# Side-chain changes in a nanobody against a Rhodococcus TetR family regulator

The site on this putative TetR family transcriptional regulator from Rhodococcus posed a mixed chemical problem. Acidic and basic side chains lay among prolines, aromatic rings and aliphatic groups, so a binder had to cover nonpolar surface without stranding charges away from water or a partner. All effects on binding were inferred from computed models of the complex, and neither structures nor outcomes were measured.

Target sequence: MSSGEASILTAAKALFAERGYASTTIKDIAVAAGYSPALVMKIYGSKARLYSAAIPSAPPMDEDPNADATGNIGCQLVEKLVARRESDETDPWAMLAVHVHEAPDPDAARAEIKERYVHGIARRIGDTEPGLVRSQVVVSLLLGLATGMRTLELLGEDSLSSKDLIRRYGSLIQTVVDEIEPVSEHESDISGTVEE

Starting nanobody: QVQLQESGGGLVQPGGSLRLSCAASGFSLSFYDMRWYRQAPGEEREFVAFIFAFFDITNYADSVKGRFTISRDNGKNTLYLQMNSLKPEDTAVYFCVADDDFIPDSWGQGTQVTVSS

Backbone model:
């Protein structure tokens, strides 16, 4: 990361924390960092991408003593969707398509949701590949599951118990999380137990 | 240390109003989806209101829609719940939550709201 890139990111973190996404502009960040808005856009491409880069990587939270770094992430994600259904609460995953369709600028809304959700999942599962394909697959599976459960009332308790749903769909998602990339160097470094 | 602390609860007559506050410390709430829940004695926790981190989009339980408004002031690192036209069935302990699927949950201590009949 260049010193200019680091300065821009530091300014972005501070302004997004203080003002939030909607109330912060690329110009505000550029001025605070001592660079032009054009350079900020050249480096990051969009406000949504800069915001995704500015999100804290590891907030200080109570640690789950049973959690693995990457193990059981699939079950954890599905468990949250199931818990929201059981408590009849709003599920963000089930709202995304409606938001895009109802937005004054659907293309902008789509781009912003993509940046937030794909990069959010990428951070959660440790996906660092340029295309974030694993993360996109996980996002797709969660969107489909949330929409299927909430809009079409699929997979209710009369069809599949919540425990079995979490186990089955959690395992499906975890297969994607654990997927080895086609680049051989990365496969060698990450597979661990087979290669050691 | 990450903390959420609710305040602004109290006793109010039916039809009255209260504004609940939830002050965040140890993290910036602007980066997280935020929710209000409530729990009446002997009942399970009930969803009340939701605000996205990334968008200024809100959603509400049907029972409070049109009466309650969730908002936040990122400069003060504080989440709000404006409660109008209060009813006895709104009596509960109210909790704020940073519940973002990208990180583990963080819950507040709760503040009591009592709507006397």
């Amino acid at each position: 990361m260049s010193s200019g890139e680091a300065s821009i990111l530091t300014a972005a973190k501070a302004l997004f924390a203080e003002r939030g996404y909607a109330s912060t502009t690329i110009k505000d960040i550029a001025v605070a960092a001592g660079y032009s808005p054009a350079l900020v856009m050249k480096i990051y491409g969009s406000k949504a991408r800069l915001y995704s880069a500015a999100i804290p990587s590891a907030p200080p939270m109570d640690e789950d003593p049973n959690a693995d770094a990457t193990g059981n992430i699939g079950c954890q994600l599905v468990e949250k969707l199931v818990a929201r259904r059981e408590s009849d609460e709003t599920d963000p995953w089930a709202m995304l398509a409606v938001h895009v369709h109802e937005a004054p600028d659907p293309d902008a809304a789509r781009a912003e949701i993509k940046e937030r959700y794909v990069h959010g999942i990428a951070r959660r599962i440790g996906d660092t590949e340029p295309g974030l394909v694993r993360s996109q697959v996980v996002v797709s599976l969660l969107l489909g599951l949330a929409t299927g459960m909430r809009t079409l009332e699929l997979l209710g308790e009369d069809s599949l118990s919540s425990k079995d749903l979490i186990r089955r769909y959690g395992s499906l998602i975890q297969t994607v999380v654990d997927e080895i990339e086609p680049v051989s160097e990365h496969e060698s470094d990450i597979s661990g137990t087979v290669e050691e | 240390q990450v903390q959420l602390q609710e305040s602004g609860g109290g006793l109010v007559q039916p039809g009255g109003s209260l504004r609940l506050s939830c002050a965040a410390s140890g993290f910036s709430l602007s980066f997280y989806d935020m929710r209000w829940y409530r729990q009446a004695p002997g009942e399970e926790r009930e969803f009340v209101a939701f605000i996205f981190a990334f968008f200024d989009i809100t959603n509400y339980a049907d029972s409070v829609k049109g009466r309650f408004t969730i908002s936040r002031d990122n400069g003060k690192n504080t989440l709000y719940l404006q409660m109008n036209s209060l009813k006895p069935e709104d009596t509960a302990v109210y909790f704020c939550v940073a519940d973002d699927d990208f990180i583990p949950d963080s819950w507040g201590q709760g503040t009591q709201v009592t709507v006397s009949s």

Residues were numbered sequentially along each chain, without an antibody numbering scheme. Each round altered the incumbent, the best design so far, and changes were carried forward only when they improved on it.

## The CDR2 face and its neighbours

Round 1 changed N to Y at position 59, which lay against target T90 and M95, and P to T at position 104, which grazed target M61. The modelled interaction became stronger, and both changes were kept. Y59 retained the same partners, and T104 brushed target D64. Binder D33 gained a salt bridge to target R116 and binder I103 reached target Q76 and L77, although binder D101 lost polar contacts. Removing the proline may have let CDR3 resettle, but neither change was tested alone.

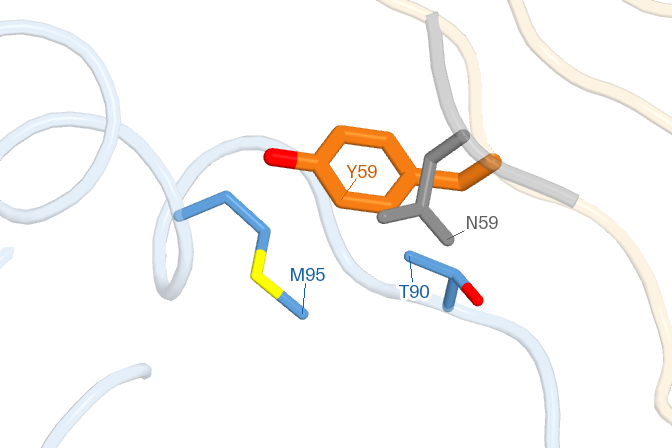
N to Y at position 59, with the old side chain gray, the new one orange, and target T90 and M95 blue. Here and below, any dashes link polar atoms that lie close in one sampled model; only those that persist from model to model count as bonds in the text.

Round 2 combined R to K at position 35, paired with target E89 near target R84, and F to L at position 50, resting on target P92. The modelled interaction held steady, so the incumbent stayed. K35 preserved the salt bridge, as its charge would suggest, while L50 only skimmed target T90.

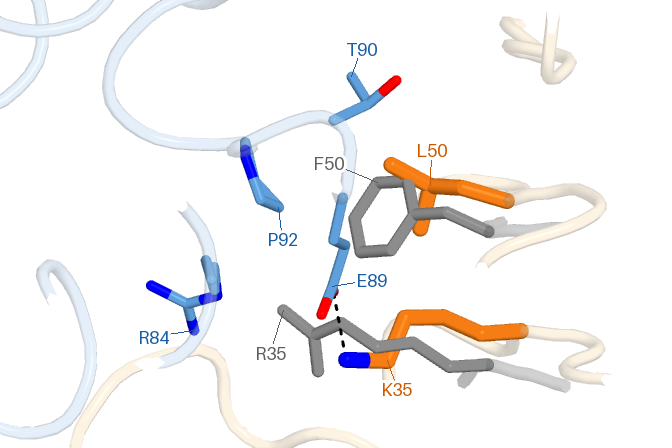
R to K at position 35 and F to L at position 50, with target R84, E89, T90 and P92.

In round 3, Y to M at position 32 replaced a ring grazing target P56 and M61, and F to W at position 52 enlarged one lying on target P92 and L96. Predicted strength was about the same. The pose shifted, W52 additionally reached target M95 and H99, and M32 had no stable partner. Broader contact brought no net benefit.

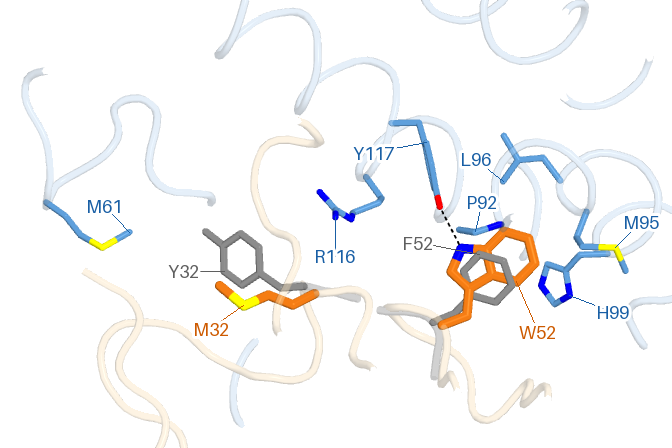
Y to M at position 32 and F to W at position 52, with target M61, P92, M95, L96 and H99.

Round 4 changed F to G at position 54, removing a ring that met target Y51, E112 and R116. The modelled interaction was essentially unchanged. Glycine made only glancing contacts, while binder F55 gained target Y21. The ring at 54 appeared dispensable, perhaps because its neighbour compensated.

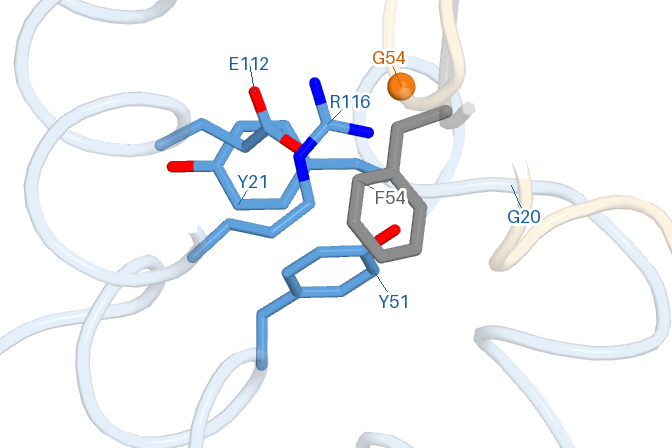
F to G at position 54, with target Y21, Y51, E112 and R116.

## Around target R116

Round 5 changed D to R at position 33, where aspartate formed the salt bridge to target R116. The modelled interaction became much weaker, and no reliable binding pose emerged. Repulsion between the two arginines was a likely cause, possibly compounded by bulk.

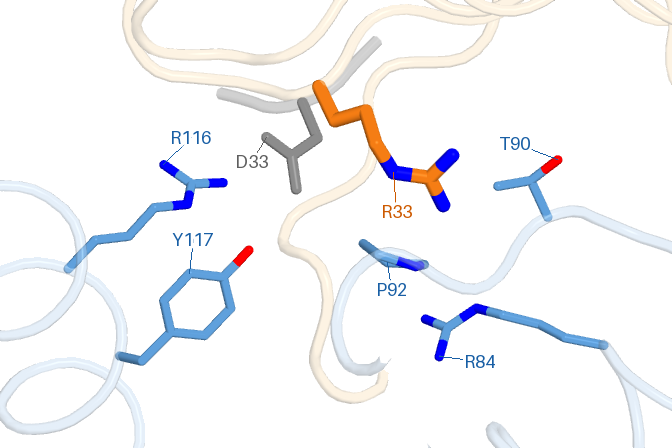
D to R at position 33, with target R84, P92, R116 and Y117.

Round 6 paired D to G at position 33, the partner of target R116, with D to P at position 99, which lightly touched target K80, R84 and R116. Predicted binding fell sharply, leaving the nanobody's placement uncertain. Lost negative charge or altered backbone flexibility could each have contributed.

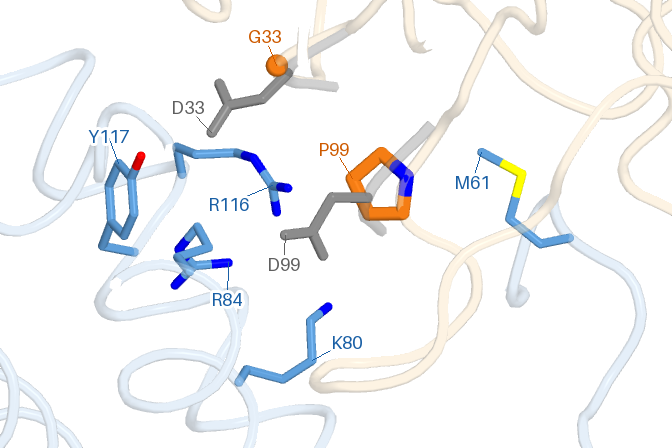
D to G at position 33 and D to P at position 99, overlaid on the earlier pose, with target K80, R84 and R116.

The same aspartates, beside the same basic residues, were altered in round 7: D to E at position 33 and D to N at position 99. The result was a far weaker modelled interaction. E33 met target P92 and hydrogen-bonded to target Y117 instead of pairing with R116, and N99 found no consistent partner. Carboxylate reach at 33, charge at 99, or both may have mattered.

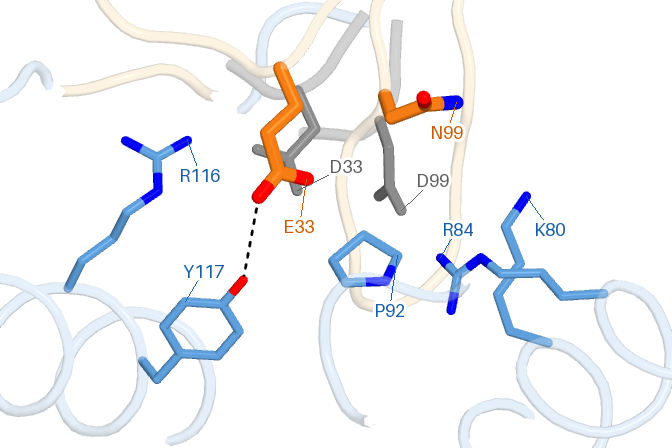
D to E at position 33 and D to N at position 99, with target K80, P92, R116 and Y117.

## The aromatic contacts and nearby loops

Round 8 changed F to G at position 52, over target P92 and L96, and F to N at position 54, against target Y51, E112 and R116. The modelled interaction weakened greatly, with no dependable pose. Since position 54 had tolerated losing its ring, suspicion fell on 52, although an effect of asparagine was not excluded.

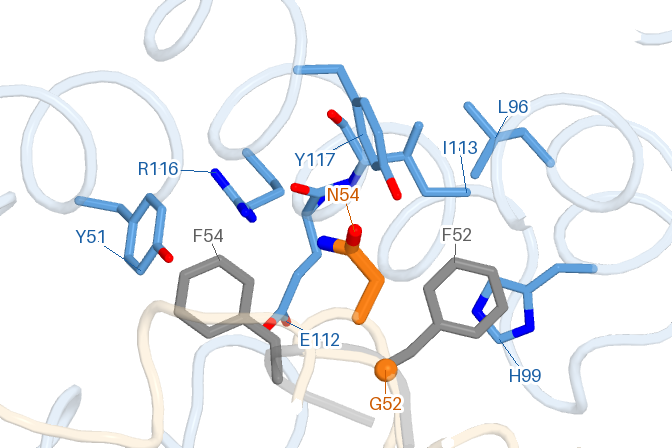
F to G at position 52 and F to N at position 54, overlaid on the earlier pose, with target Y51, L96, E112 and R116.

Round 9 brought F to Y at position 52, still on target P92 and L96, and F to I at position 55, which contacted target H99, A109 and E112. Binding was predicted to be much weaker, and the complex could not be modelled with confidence. A poorly accommodated hydroxyl or the loss of a flat ring might have been responsible.

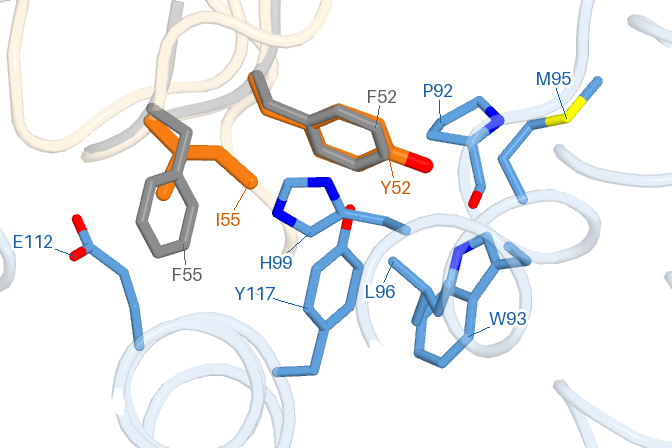
F to Y at position 52 and F to I at position 55, overlaid on the earlier pose, with target P92, L96, H99 and E112.

In round 10, F to V at position 102 shortened a side chain nestled among target W93, R116, Y117, G120 and I121. This alone made the modelled interaction far weaker and the pose uncertain. Valine was probably too small to fill this largely nonpolar pocket.

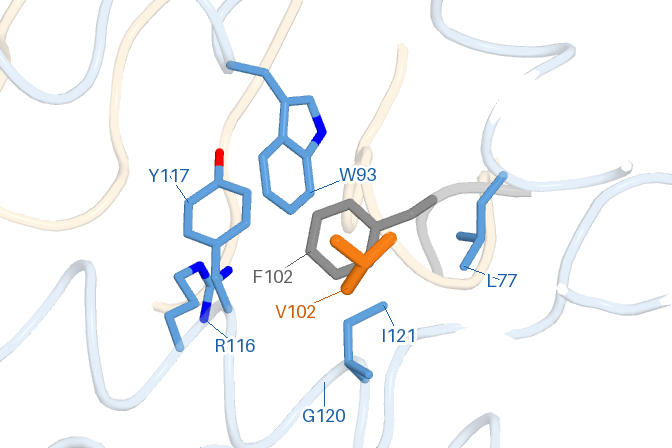
F to V at position 102, with target W93, Y117, G120 and I121.

Round 11 changed G to R at position 26, which had no regular target contact, and D to H at position 99, at the fringe of target K80, R84 and R116. A large weakening of the modelled interaction followed, without a trustworthy pose. Both changes made the binder more positive, which may have suited this basic patch poorly.

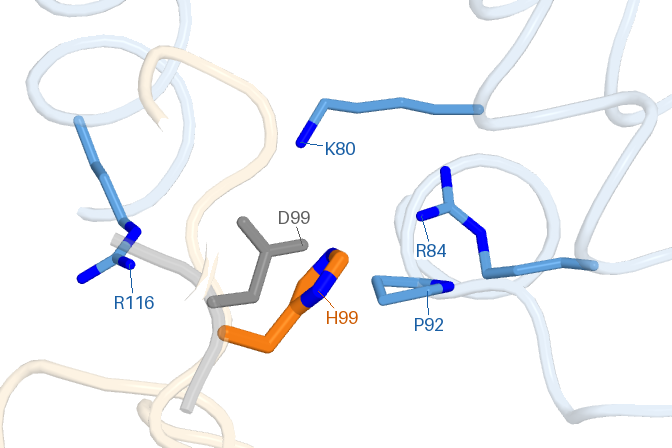
D to H at position 99, with target K80, R84 and R116.

Round 12 joined R to K at position 35, the partner of target E89, with I to F at position 57, which leaned on target H99. The modelled interaction grew stronger, and this design became the incumbent. K35 kept the salt bridge, F57 stayed on H99, and binder Y37 gained target S87, though binder D33 lost its bridge to target R116. Ring packing against histidine was a plausible benefit, but the change at 57 was not isolated.

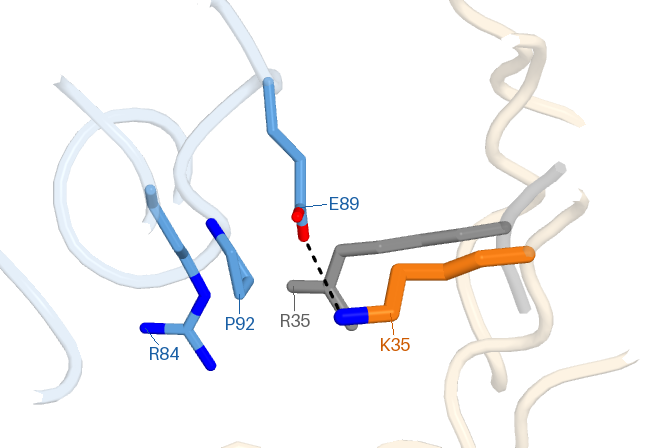
R to K at position 35, with target R84, E89 and P92.

Round 13 changed Y to R at position 32, then on target P59 and P60, and F to G at position 102, surrounded by target W93, Y117, G120, I121 and R124. The modelled interaction was much weaker. In a different pose, R32 lay against the like-charged target R116, and the G102 backbone hydrogen-bonded to target R84, W93 and Y117. Those bonds apparently could not offset the missing ring, the repulsion, or both.

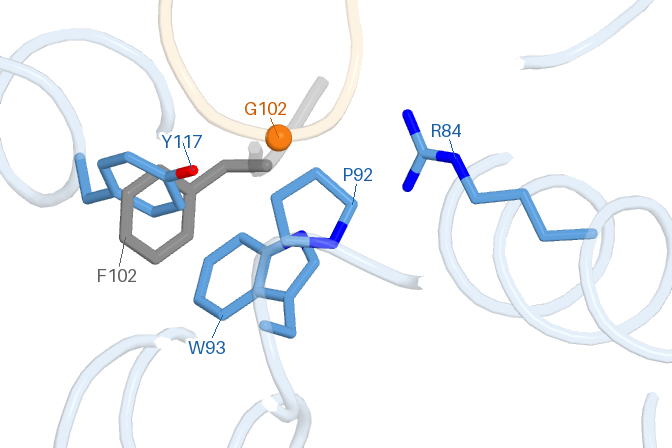
F to G at position 102, with the old binder overlaid on the new pose beside target R84, W93 and Y117.

Round 14 made two changes: F to L at position 55, then only brushing target H99 and A109, and Y to N at position 59, which covered target T90 and M95 and hydrogen-bonded to H99. The modelled interaction stayed level. N59 kept only T90, but L55 settled on H99 and binder F57 reached M95, perhaps making up the difference.

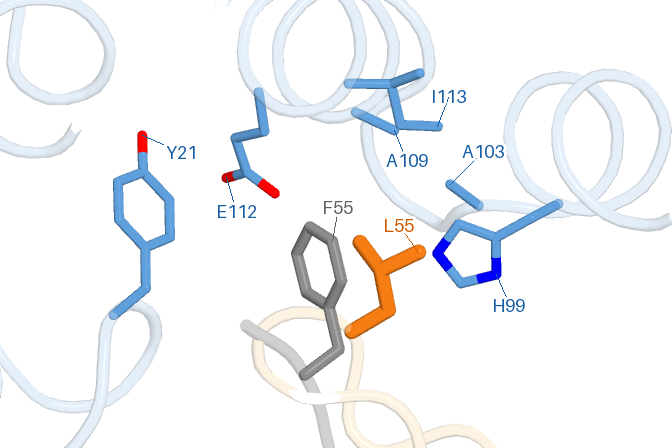
F to L at position 55, with target Y21, H99, A109 and E112.

In round 15, F to I at position 57, beside target H99, accompanied F to M at position 102, in the pocket by target W93 and Y117. Predicted binding weakened severely, and no convincing pose remained. Earlier incumbents had carried isoleucine at 57, so flexible methionine seemed a poor substitute for the ring at 102.

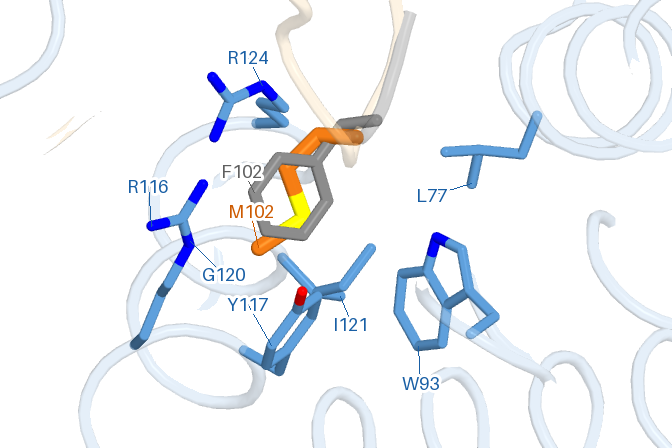
F to M at position 102, overlaid on the earlier pose, with target W93, Y117, I121 and R124.

## The target prolines and the Y51 flank

Round 16 changed Y to E at position 32, which rested on target P59 and P60, and D to F at position 33, by then only grazing target P92 and R116. The modelled interaction got weaker. F33 lay against target P92 and Y117, while E32 scarcely reached P59 and R116. The new packing may not have repaid the lost proline contacts and the missing aspartate.

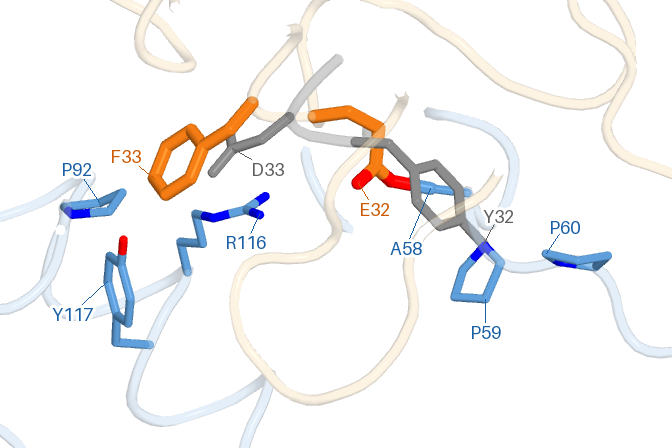
Y to E at position 32 and D to F at position 33, with target P59, P60, P92, R116 and Y117.

Round 17 changed F to K at position 54, where the ring met target Y51, E112 and R116. This strengthened the modelled interaction, and the lysine was retained. K54 ran along target Y51 and I55, hydrogen-bonded to the I55 backbone and formed a salt bridge with E112. Binder F31 moved from target I55 to P59 and P60, and binder D33 regained target R116. Lysine probably suited the site because its hydrocarbon stem preserved packing while its amine found polar partners.

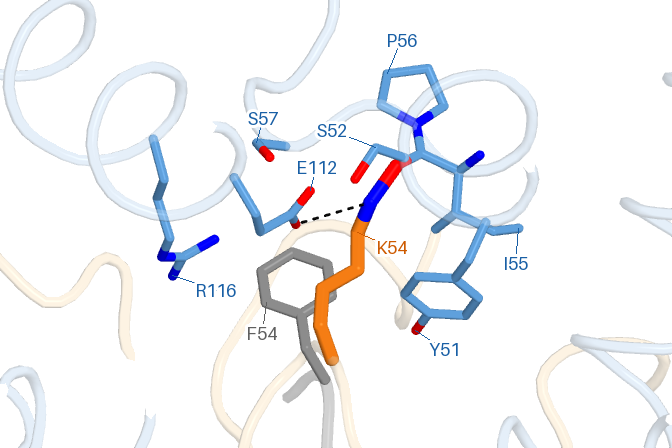
F to K at position 54, with target Y51, I55, E112 and R116.

Round 18 changed F to V at position 55, whose ring now lay among target Y21, Y51, A109 and E112. The modelled interaction weakened, and the incumbent stood. V55 contacted target H99 instead, and binder F31 lost target P59 and P60. Valine probably could not span the surface the ring had covered.

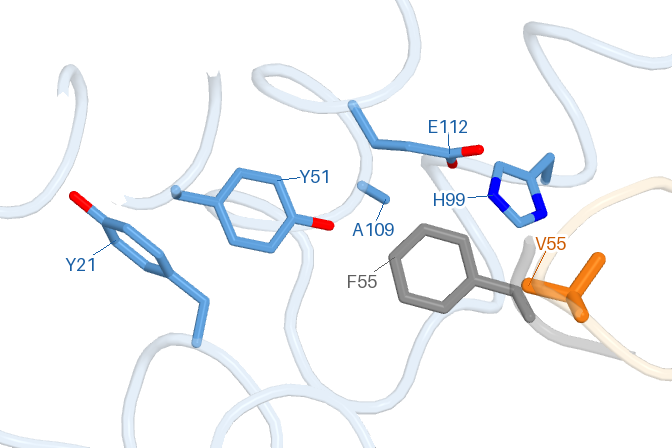
F to V at position 55, with target Y21, Y51, H99, A109 and E112.

## The interface as a whole

The best design was that of round 17, with a far stronger modelled interaction than the starting nanobody. It carried the new residues K35, K54, F57, Y59 and T104.

Final sequence: QVQLQESGGGLVQPGGSLRLSCAASGFSLSFYDMKWYRQAPGEEREFVAFIFAKFDFTYYADSVKGRFTISRDNGKNTLYLQMNSLKPEDTAVYFCVADDDFITDSWGQGTQVTVSS

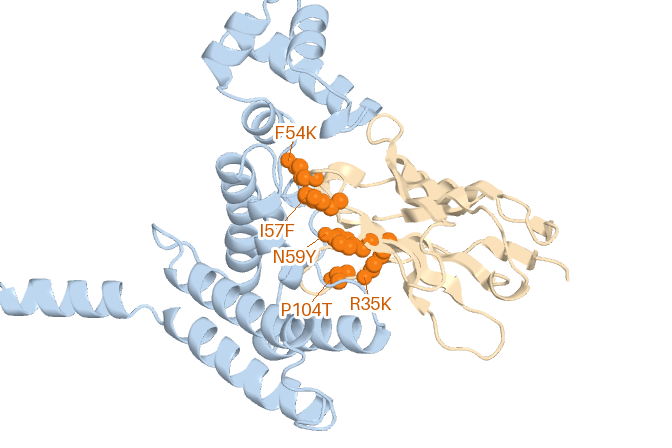
The final complex, with the target pale blue, the binder pale orange and side chains that differ from the start as orange spheres.

The predictions favored phenylalanine at binder position 102, in the pocket lined by target W93, Y117 and I121. They also favored aspartate at 33, facing target R116, and an acidic CDR3, whose D99, D100, D101 and D105 engaged the basic patch of target K80, R84, R116 and R124. Positive charge suited positions with an acidic partner: 54 by target E112 and 35 by target E89. Aromatic side chains at 52, 55, 57 and 59 covered the target around P92, H99 and Y21, though this face accepted some substitutions.

The changes to avoid, by the same predictions, were replacing the ring at 102 with a smaller or more flexible group, reversing the charge at 33 and shrinking 55 to valine. Glycine at 52 and loss of the aspartate at 99 also looked unfavorable, although each was seen only alongside another change.